# Single-residue changes in an antibody Fv against a Mycolicibacterium regulatory protein

The starting design was an antibody Fv that had no reliably predicted position on its target, a putative transcriptional regulatory protein from Mycolicibacterium. All structures here were computed, and each binding outcome was judged from those modelled interfaces rather than measured.

Target sequence: MGPTKSAVVDRLAGNVLRLARLERGMTQRELADVAGVAQSTIARIESGARQPSLPLLARVLAAIDLEMRICLVALRRTRRCARRD

Starting design: VH: QVQLQESGPGLVKPSETLSLTCTVSGGSISRGLYSWIRQPPGKGLEWIGYIFVGEEAEYNPSLKSRVTISVDTAKNQFSLNLNSVTAADTAVYYCARELSISRRRRRLFIGMGVWGQGTPVTVSS VL: DIVMTQSPLSLPVTPGEPASMSCRSSQSLYLVGLGQRLDWYLQKPGQSPQLLIYLASNRASGVSDRFSGSGSGTNFTLKISRVEAEDVGVYYCMQSLQFPYTFGPGTKVDIK

The two are predicted to dock like this:
């Protein structure tokens, strides 16, 4: 597995936020209210129009009882690439 | 169980607006996740957009400038408007509802398990 | 947009034989905690699509245990253990990770 492409990372935060919010049956407005941000902020993050800072994303996810964890993995120069979670 | 039925005109002139309605029966439209999908003759499926009732709709970027999805909860219906149609918009149009399951006291949407029968629309002079 | 491809596009079968088809995505469909965001649909001739498999490997309610889905990341497989005449139609994969949701081009299963 090679390095993740930039275009994939650009949509990652939005995809995670949308799916986590929908899993809780929440509208964007409901999430925005709980997280203390504008509804348009949620909408733009989810669409990919805005890249949230890590603190902003962590705060929004914490408002729905999720903890963001980040782990780093080594890139392999051979065709064998494994990620342990 | 929840059932869906599309309705609307089968023939639309170029440059006009295609308007379709999906009527939900056997359950409330509230808090549901609904999609519109289309299929040109002899071709594959294209997702047009969806709406989670209570929030703004989301659209396929290829159609976003021309499409609106809306909900009328009093009539238990949701609708599709597609402006400025051309022959390329000729297709069978489907509405669909996502199924959900309970998982750790949460509702997980698991895919479009309820579909309308489809309504053919031809764009022609 | 996430591009979905399917192979083969046409799959002639004899009833009673197994069948297998694949679906590929242009990027991983996996999100930790949220699963493999890949579904399979069957569209029988003259009918609306019907959900067969959700989240790569789970059969929808009422779907025969002859159908099984597998795979992860970018590569997914749908198998039919013993094809029946009622299985004729076009099988589509669809990703639900990212807007716009996108379908593969379909695998058309026909009796030889």
């Amino acid at each position: 597995m090679g390095p993740t492409k930039s275009a994939v990372v650009d949509r990652l935060a939005g995809n995670v936020l949308r799916l986590a919010r929908l899993e809780r049956g929440m509208t964007q407005r409901e999430l925005a209210d709980v997280a203390g941000v504008a509804q348009s902020t949620i909408a733009r993050i989810e669409s990919g129009a805005r890249q949230p800072s890590l603190p902003l994303l962590a705060r929004v996810l914490a408002a729905i009882d999720l903890e963001m964890r980040i782990c780093l993995v080594a890139l392999r120069r051979t065709r064998r690439c494994a990620r342990r979670d | 169980q929840v059932q869906l039925q599309e309705s609307g005109p089968g023939l639309v002139k170029p440059s006009e607006t295609l308007s379709l309605t999906c009527t939900v029966s056997g359950g409330s439209i509230s808090r549901g996740l609904y999609s519109w999908i289309r299929q040109p003759p002899g071709k594959g499926l294209e997702w047009i957009g969806y709406i989670f009732v209570g929030e703004e709709a989301e659209y396929n970027p290829s159609l976003k400038s021309r499409v609106t999805i809306s909900v009328d909860t009093a009539k238990n219906q949701f609708s599709l408007n597609l402006n400025s149609v051309t022959a390329a918009d000729t297709a069978v149009y489907y509405c669909a509802r996502e199924l959900s399951i309970s998982r750790r006291r949460r509702r997980l949407f698991i895919g479009m398990g309820v579909w309308g029968q489809g309504t053919p629309v031809t764009v022609s002079s | 947009d996430i591009v979905m491809t399917q192979s083969p596009l046409s799959l002639p079968v004899t009833p009673g034989e197994p069948a297998s088809m694949s679906c590929r995505s242009s990027q991983s469909l996996y999100l930790v905690g949220l699963g493999q965001r890949l579904d399979w649909y069957l569209q029988k001739p003259g009918q609306s699509p019907q959900l067969l498999i959700y989240l790569a490997s789970n059969r929808a309610s009422g779907v025969s245990d002859r159908f099984s889905g597998s795979g992860s990341g970018t590569n997914f497989t749908l198998k039919i253990s013993r094809v029946e005449a009622e299985d004729v139609g076009v099988y589509y994969c669809m990703q639900s990770l990212q807007f716009p949701y996108t379908f593969g081009p379909g695998t058309k299963v026909d009796i030889k």

Residues are numbered sequentially along each chain, with the binder's marked VH or VL. Each mutant was made from, and compared with, the baseline, meaning the best design up to that point.

## 1. VL position 37, R to S

Changing R to S at position 37 of VL, in CDR-L1, lowered the predicted affinity. A long, positively charged side chain gave way to a short polar one. Neither design had a dependable pose, so contacts could not explain the loss, and the starting design remained the baseline.

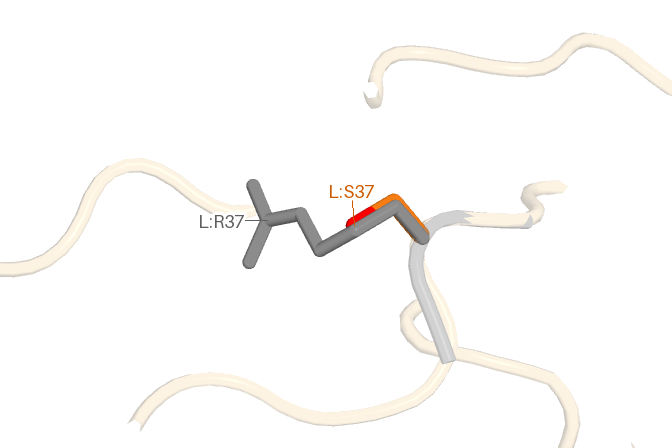
VL R to S at position 37, with the old binder laid onto the new pose, the old side chain gray and the new one orange; target residues, blue in close-ups, are too distant to be drawn here. Here and below, any dashes link polar atoms that lie close in one sampled model; a bond that most other predictions lack is treated as absent in the text.

## 2. VL position 31, L to F

The mutant with L to F at position 31 of VL was predicted to bind more weakly. This CDR-L1 site stayed hydrophobic but gained a larger, flat ring. The placement of the Fv was uncertain before and after, leaving no contacts to interpret, and the leucine was kept.

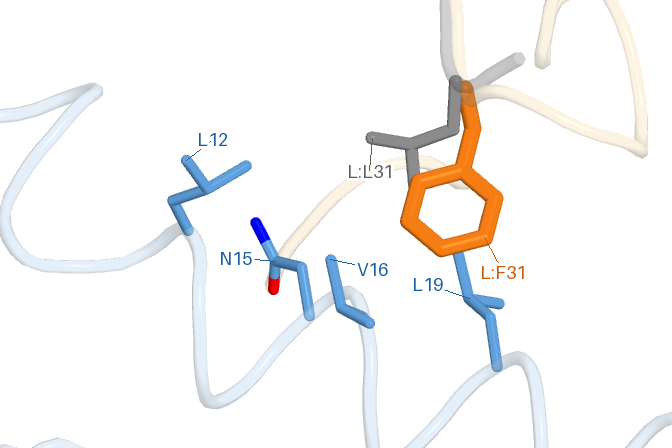
VL L to F at position 31, with target L12, N15, V16 and L19.

## 3. VL position 37, R to M

R to M at position 37 of VL gave a poorer predicted binder. Methionine preserved much of arginine's length without its charge, yet it too fell short. This suggested that length alone could not replace the arginine, although no trustworthy pose was available to support the inference.

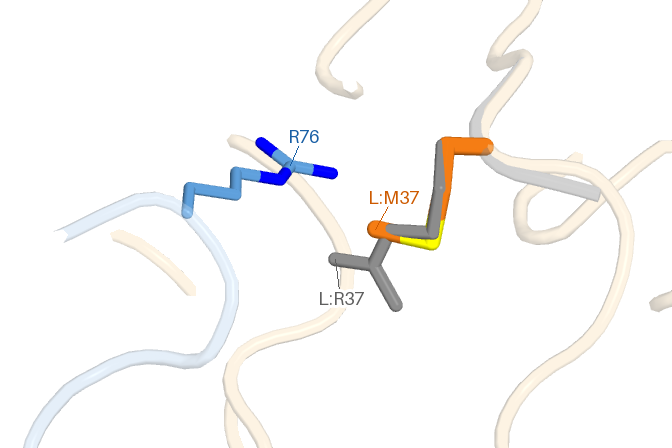
VL R to M at position 37, with the old binder laid onto the new pose and target R76 drawn.

## 4. VL position 31, L to Y

A change of L to Y at position 31 of VL was predicted to be damaging. The binding mode was still unresolved. Both aromatic replacements had now done worse than leucine, perhaps because the site suited a smaller, branched side chain. The baseline did not change.

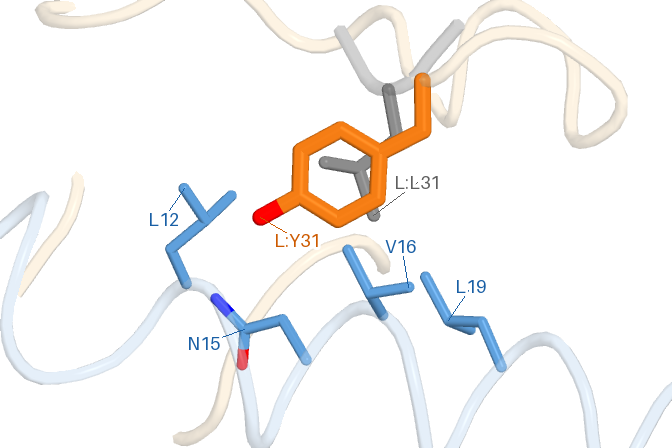
VL L to Y at position 31, with target L12, N15, V16 and L19.

## 5. VL position 34, L to F

With L to F at position 34 of VL, the Fv was predicted to bind more tightly, and this mutant became the baseline. A defined pose emerged, in which the CDR-L1 phenylalanine lay against target V16, L19, A20 and E23. These residues line one largely nonpolar face of a helix. The broad ring probably covered that face more fully than leucine could, giving the Fv an anchor.

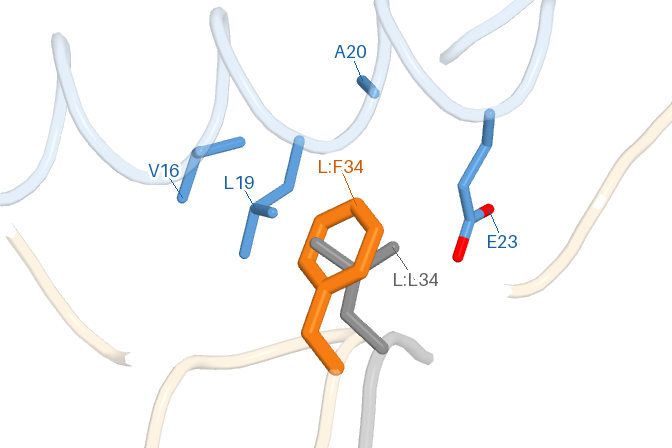
VL L to F at position 34, with target V16, L19, A20 and E23.

## 6. VL position 34, F to Y

F to Y at position 34 of VL left the predicted affinity about the same. The tyrosine still rested on target L19, A20 and E23, but lost V16 and added a hydrogen bond to E23. VH R103 also formed a salt bridge with target E23. The polar gains may have offset the lost hydrophobic contact, and the baseline kept phenylalanine.

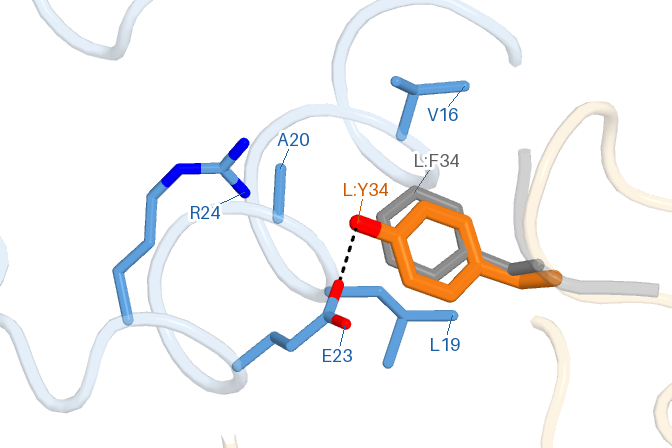
VL F to Y at position 34, with target V16, L19, A20, E23 and R24.

## 7. VH position 109, F to L

Predicted affinity was higher after F to L at position 109 of VH, and the change was carried forward. In CDR-H3, the phenylalanine had leaned on target L22, whereas the leucine reached both L22 and E23. Elsewhere, VH F52 gained contact with target M26 and VH R107 with target E23, while VL Y101 lost its hydrogen bond to target R18. The smaller side chain may have let the VH loops settle more closely around the end of the helix.

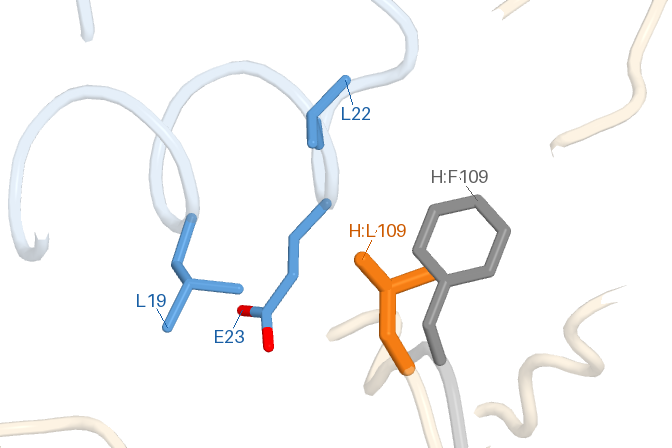
VH F to L at position 109, with target L19, L22 and E23.

## 8. VH position 108, L to Y

L to Y at position 108 of VH was predicted to be tolerated, without a gain, and was not adopted. Leucine and tyrosine each only grazed target E23, so the added ring apparently found little surface to cover from this CDR-H3 site. The neighbouring VH R107 lost its contact with target E23 at no evident cost.

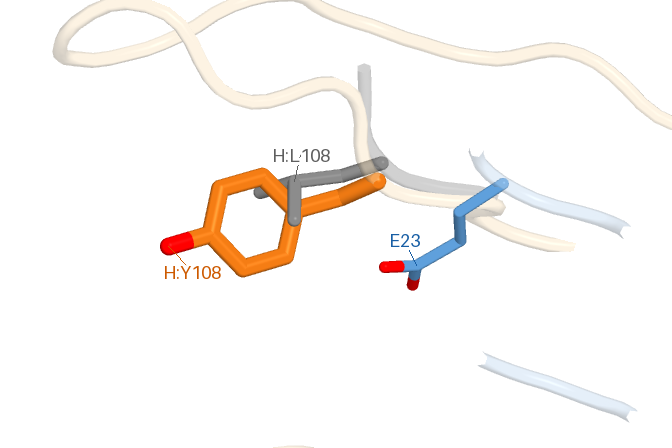
VH L to Y at position 108, with target E23.

## 9. VL position 27, Q to L

The mutant carrying Q to L at position 27 of VL was predicted to bind about as tightly as the baseline. The CDR-L1 glutamine had touched target V8, and leucine extended the contact to A7. Although a nonpolar side chain matched these residues chemically, the added contact seemed too peripheral to matter, and glutamine stayed.

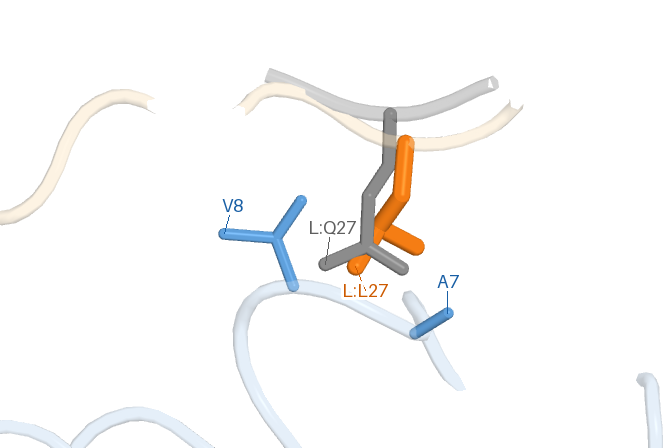
VL Q to L at position 27, with target A7 and V8.

## 10. VL position 99, F to L

F to L at position 99 of VL produced a better predicted binder, which became the baseline. Both side chains at this CDR-L3 site sat against target R18, so the contact differences lay elsewhere. VH Y50 gained a hydrogen bond to target R18 and the backbone of VH L109 gained one to target E23, while VH R107 lost contact with E23. Removing the ring possibly allowed a better arrangement of polar groups around the target arginine.

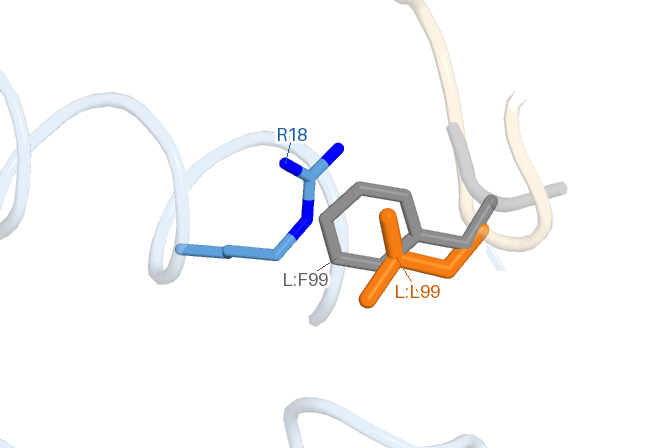
VL F to L at position 99, with target R18.

## 11. VL position 32, V to P

Predicted binding was essentially unchanged by V to P at position 32 of VL. Valine had only brushed target L12 and V16, whereas proline made firmer contact with L12 alone. Proline also restricts the backbone, but neither effect yielded a net benefit in this part of CDR-L1, and the change was set aside.

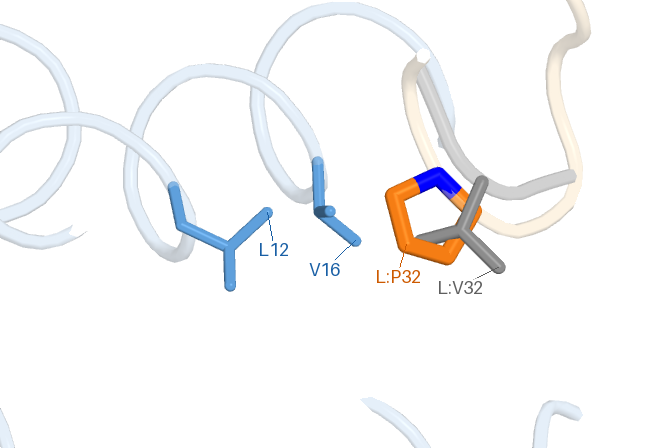
VL V to P at position 32, with target L12 and V16.

## 12. VH position 108, L to Y

Repeated on the baseline that now carried VL L99, L to Y at position 108 of VH was again predicted to be neutral. Either side chain made only glancing contact with target E23. The agreement between backgrounds suggested that extra bulk here added little to the interface, and leucine was retained.

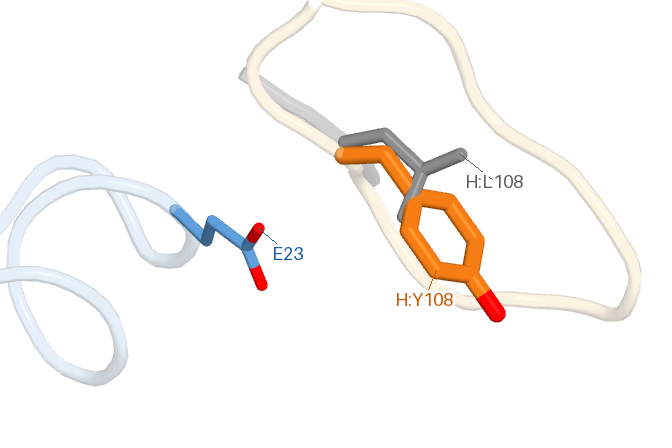
VH L to Y at position 108, with target E23.

## 13. VH position 56, E to D

E to D at position 56 of VH made no appreciable difference to predicted affinity. The change shortened a CDR-H2 side chain while preserving its negative charge. Neither residue engaged the target consistently, which fitted the neutral result, and the baseline stood.

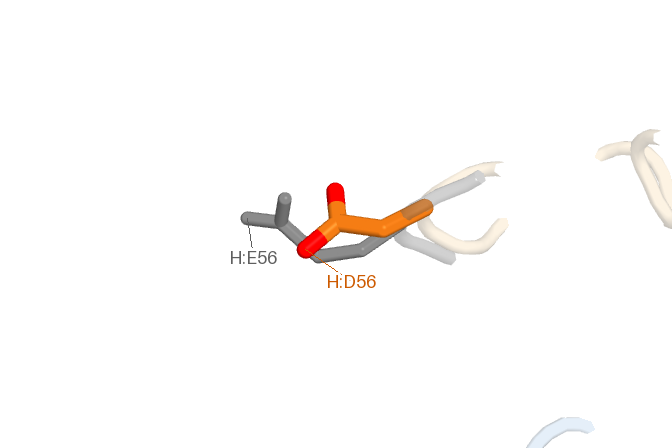
VH E to D at position 56, with no target residue near enough to be drawn.

## 14. VH position 105, R to G

Changing R to G at position 105 of VH gave an equivalent predicted binder. This CDR-H3 position had no persistent target contact with either residue, which probably explained why a whole charged side chain could be removed without penalty. The change was not carried forward.

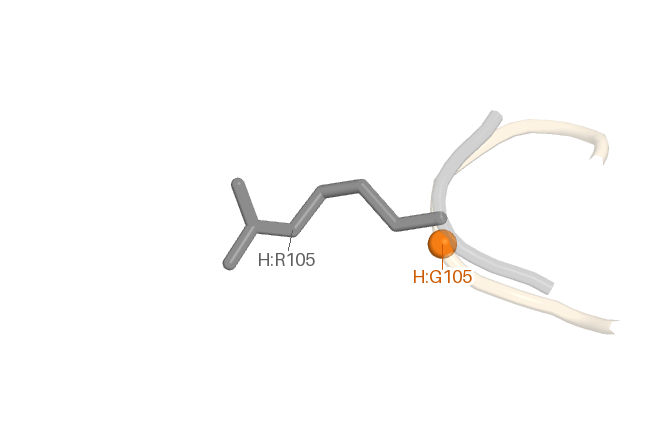
VH R to G at position 105, with no target residue near enough to be drawn.

## 15. VL position 30, Y to F

Y to F at position 30 of VL was predicted to be tolerated but no better, so tyrosine remained. Without its hydroxyl, the CDR-L1 residue lost its hydrogen bond to target R80 and made no lasting contact. The backbone hydrogen bond from VH L109 to target E23 also went, as did the contact of VL F34 with target V16, while VL Q98 came to rest against target N15. The contacts did not readily explain why these losses cost so little.

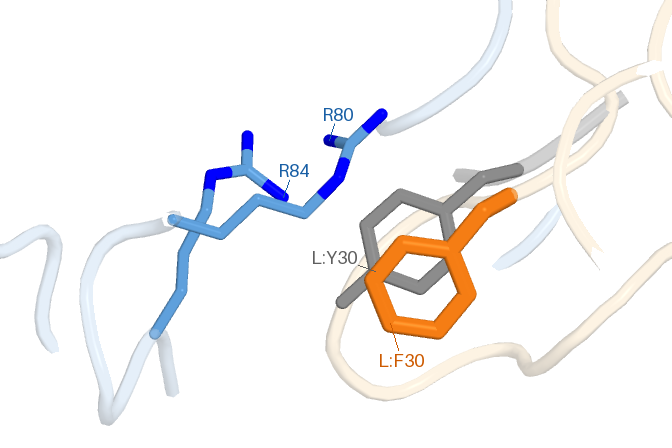
VL Y to F at position 30, with target R80 and R84.

## 16. VH position 55, E to W

Predicted affinity was lower with E to W at position 55 of VH, and the mutant was discarded. The CDR-H2 glutamate had formed a salt bridge with target R21, lain against T27 and hydrogen-bonded to the backbone of Q28. The bulky, uncharged tryptophan held none of these contacts. VH E56 took them over, but VH L109 lost both its packing and its backbone hydrogen bond with target E23. Recruiting the neighbouring glutamate may therefore have shifted the Fv at the expense of CDR-H3.

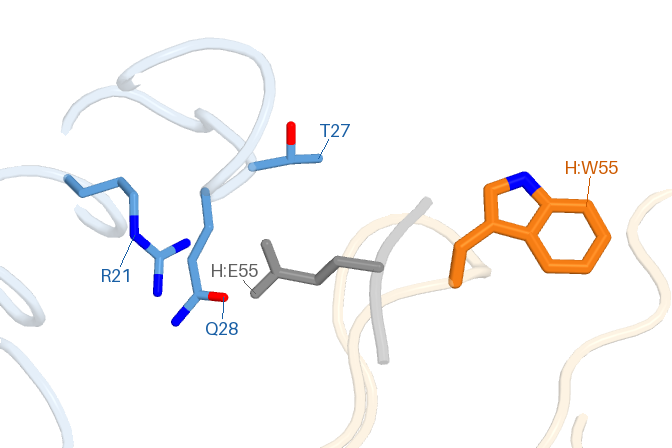
VH E to W at position 55, with target R21, T27 and Q28.

## 17. VL position 34, F to Y

On the baseline containing VH L109 and VL L99, the mutant with F to Y at position 34 of VL was predicted to bind more weakly. As in mutant 6, tyrosine kept target L19, A20 and E23 and lost V16, but this time no new hydrogen bond or salt bridge to E23 appeared. The missing compensation could account for the different outcome, and phenylalanine was kept.

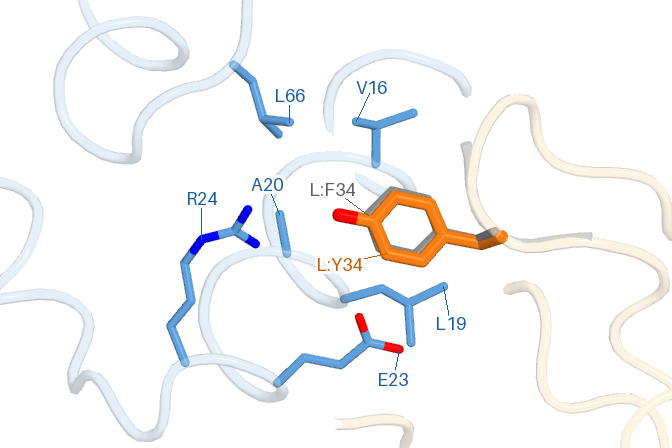
VL F to Y at position 34, with target V16, L19, A20, E23, R24 and L66.

## 18. VH position 58, E to Q

After E to Q at position 58 of VH, predicted affinity was similar to that of the baseline. The CDR-H2 glutamate had made marginal contact with target Q28, and glutamine made none that persisted. The negative charge here appeared dispensable, but removing it brought no gain and the change was not adopted.

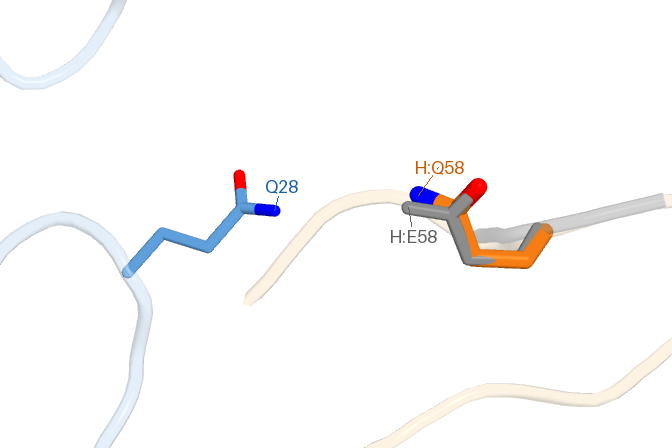
VH E to Q at position 58, with target Q28.

## The final design

The best design combined L to F at position 34 of VL, F to L at position 109 of VH and F to L at position 99 of VL. It was a far better predicted binder than the starting design, and its interface was modelled with confidence.

Final design: VH: QVQLQESGPGLVKPSETLSLTCTVSGGSISRGLYSWIRQPPGKGLEWIGYIFVGEEAEYNPSLKSRVTISVDTAKNQFSLNLNSVTAADTAVYYCARELSISRRRRRLLIGMGVWGQGTPVTVSS VL: DIVMTQSPLSLPVTPGEPASMSCRSSQSLYLVGFGQRLDWYLQKPGQSPQLLIYLASNRASGVSDRFSGSGSGTNFTLKISRVEAEDVGVYYCMQSLQLPYTFGPGTKVDIK

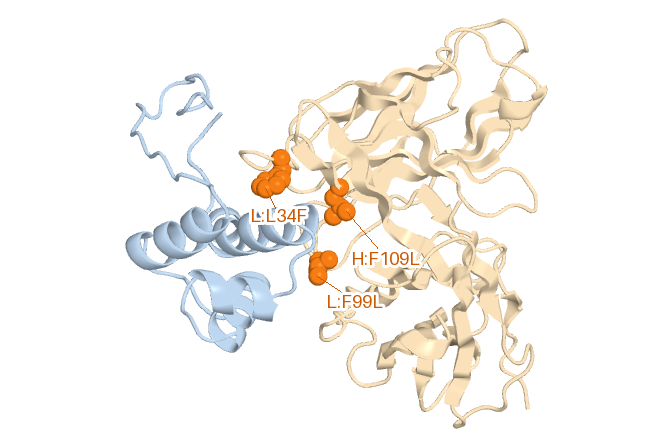
The whole final complex, with the target pale blue, the binder pale orange and the side chains that differ from the start shown as orange spheres.

## What the target wanted from a binder

The predictions favored hydrophobic cover along the target helix from N15 to E23. Phenylalanine at VL 34 spanned target V16, L19, A20 and E23, with VL L31 and VL R37 also meeting L19. Larger was not always better: leucine was preferred to phenylalanine at VH 109, against target L22 and E23, and at VL 99, against target R18. VH F52 extended the cover from target L22 onto the loop from G25 to T27.

Complementary polar groups surrounded this core. The best supported was an acidic side chain at VH 55, facing target R21 and the backbone of Q28. VH R31 and VH R106 formed salt bridges with target E30 and E23, respectively. VH Y50 and the backbone of VL L97 hydrogen-bonded to target R18, and VL Q98 to target N15. Apart from VH 55, these positions were not varied, so their individual value remained untested.

The changes tried at VL 27, 30 and 32 and at VH 56, 58, 105 and 108 offered no predicted gain. The predictions argued against tryptophan at VH 55 and, in the final background, tyrosine at VL 34. They also disfavored aromatic rings at VL 31 and serine or methionine at VL 37, although these were tried only before a pose had emerged. Overall, they favored a nonpolar ring on the helix face, leucines at VH 109 and VL 99, and a glutamate opposite target R21.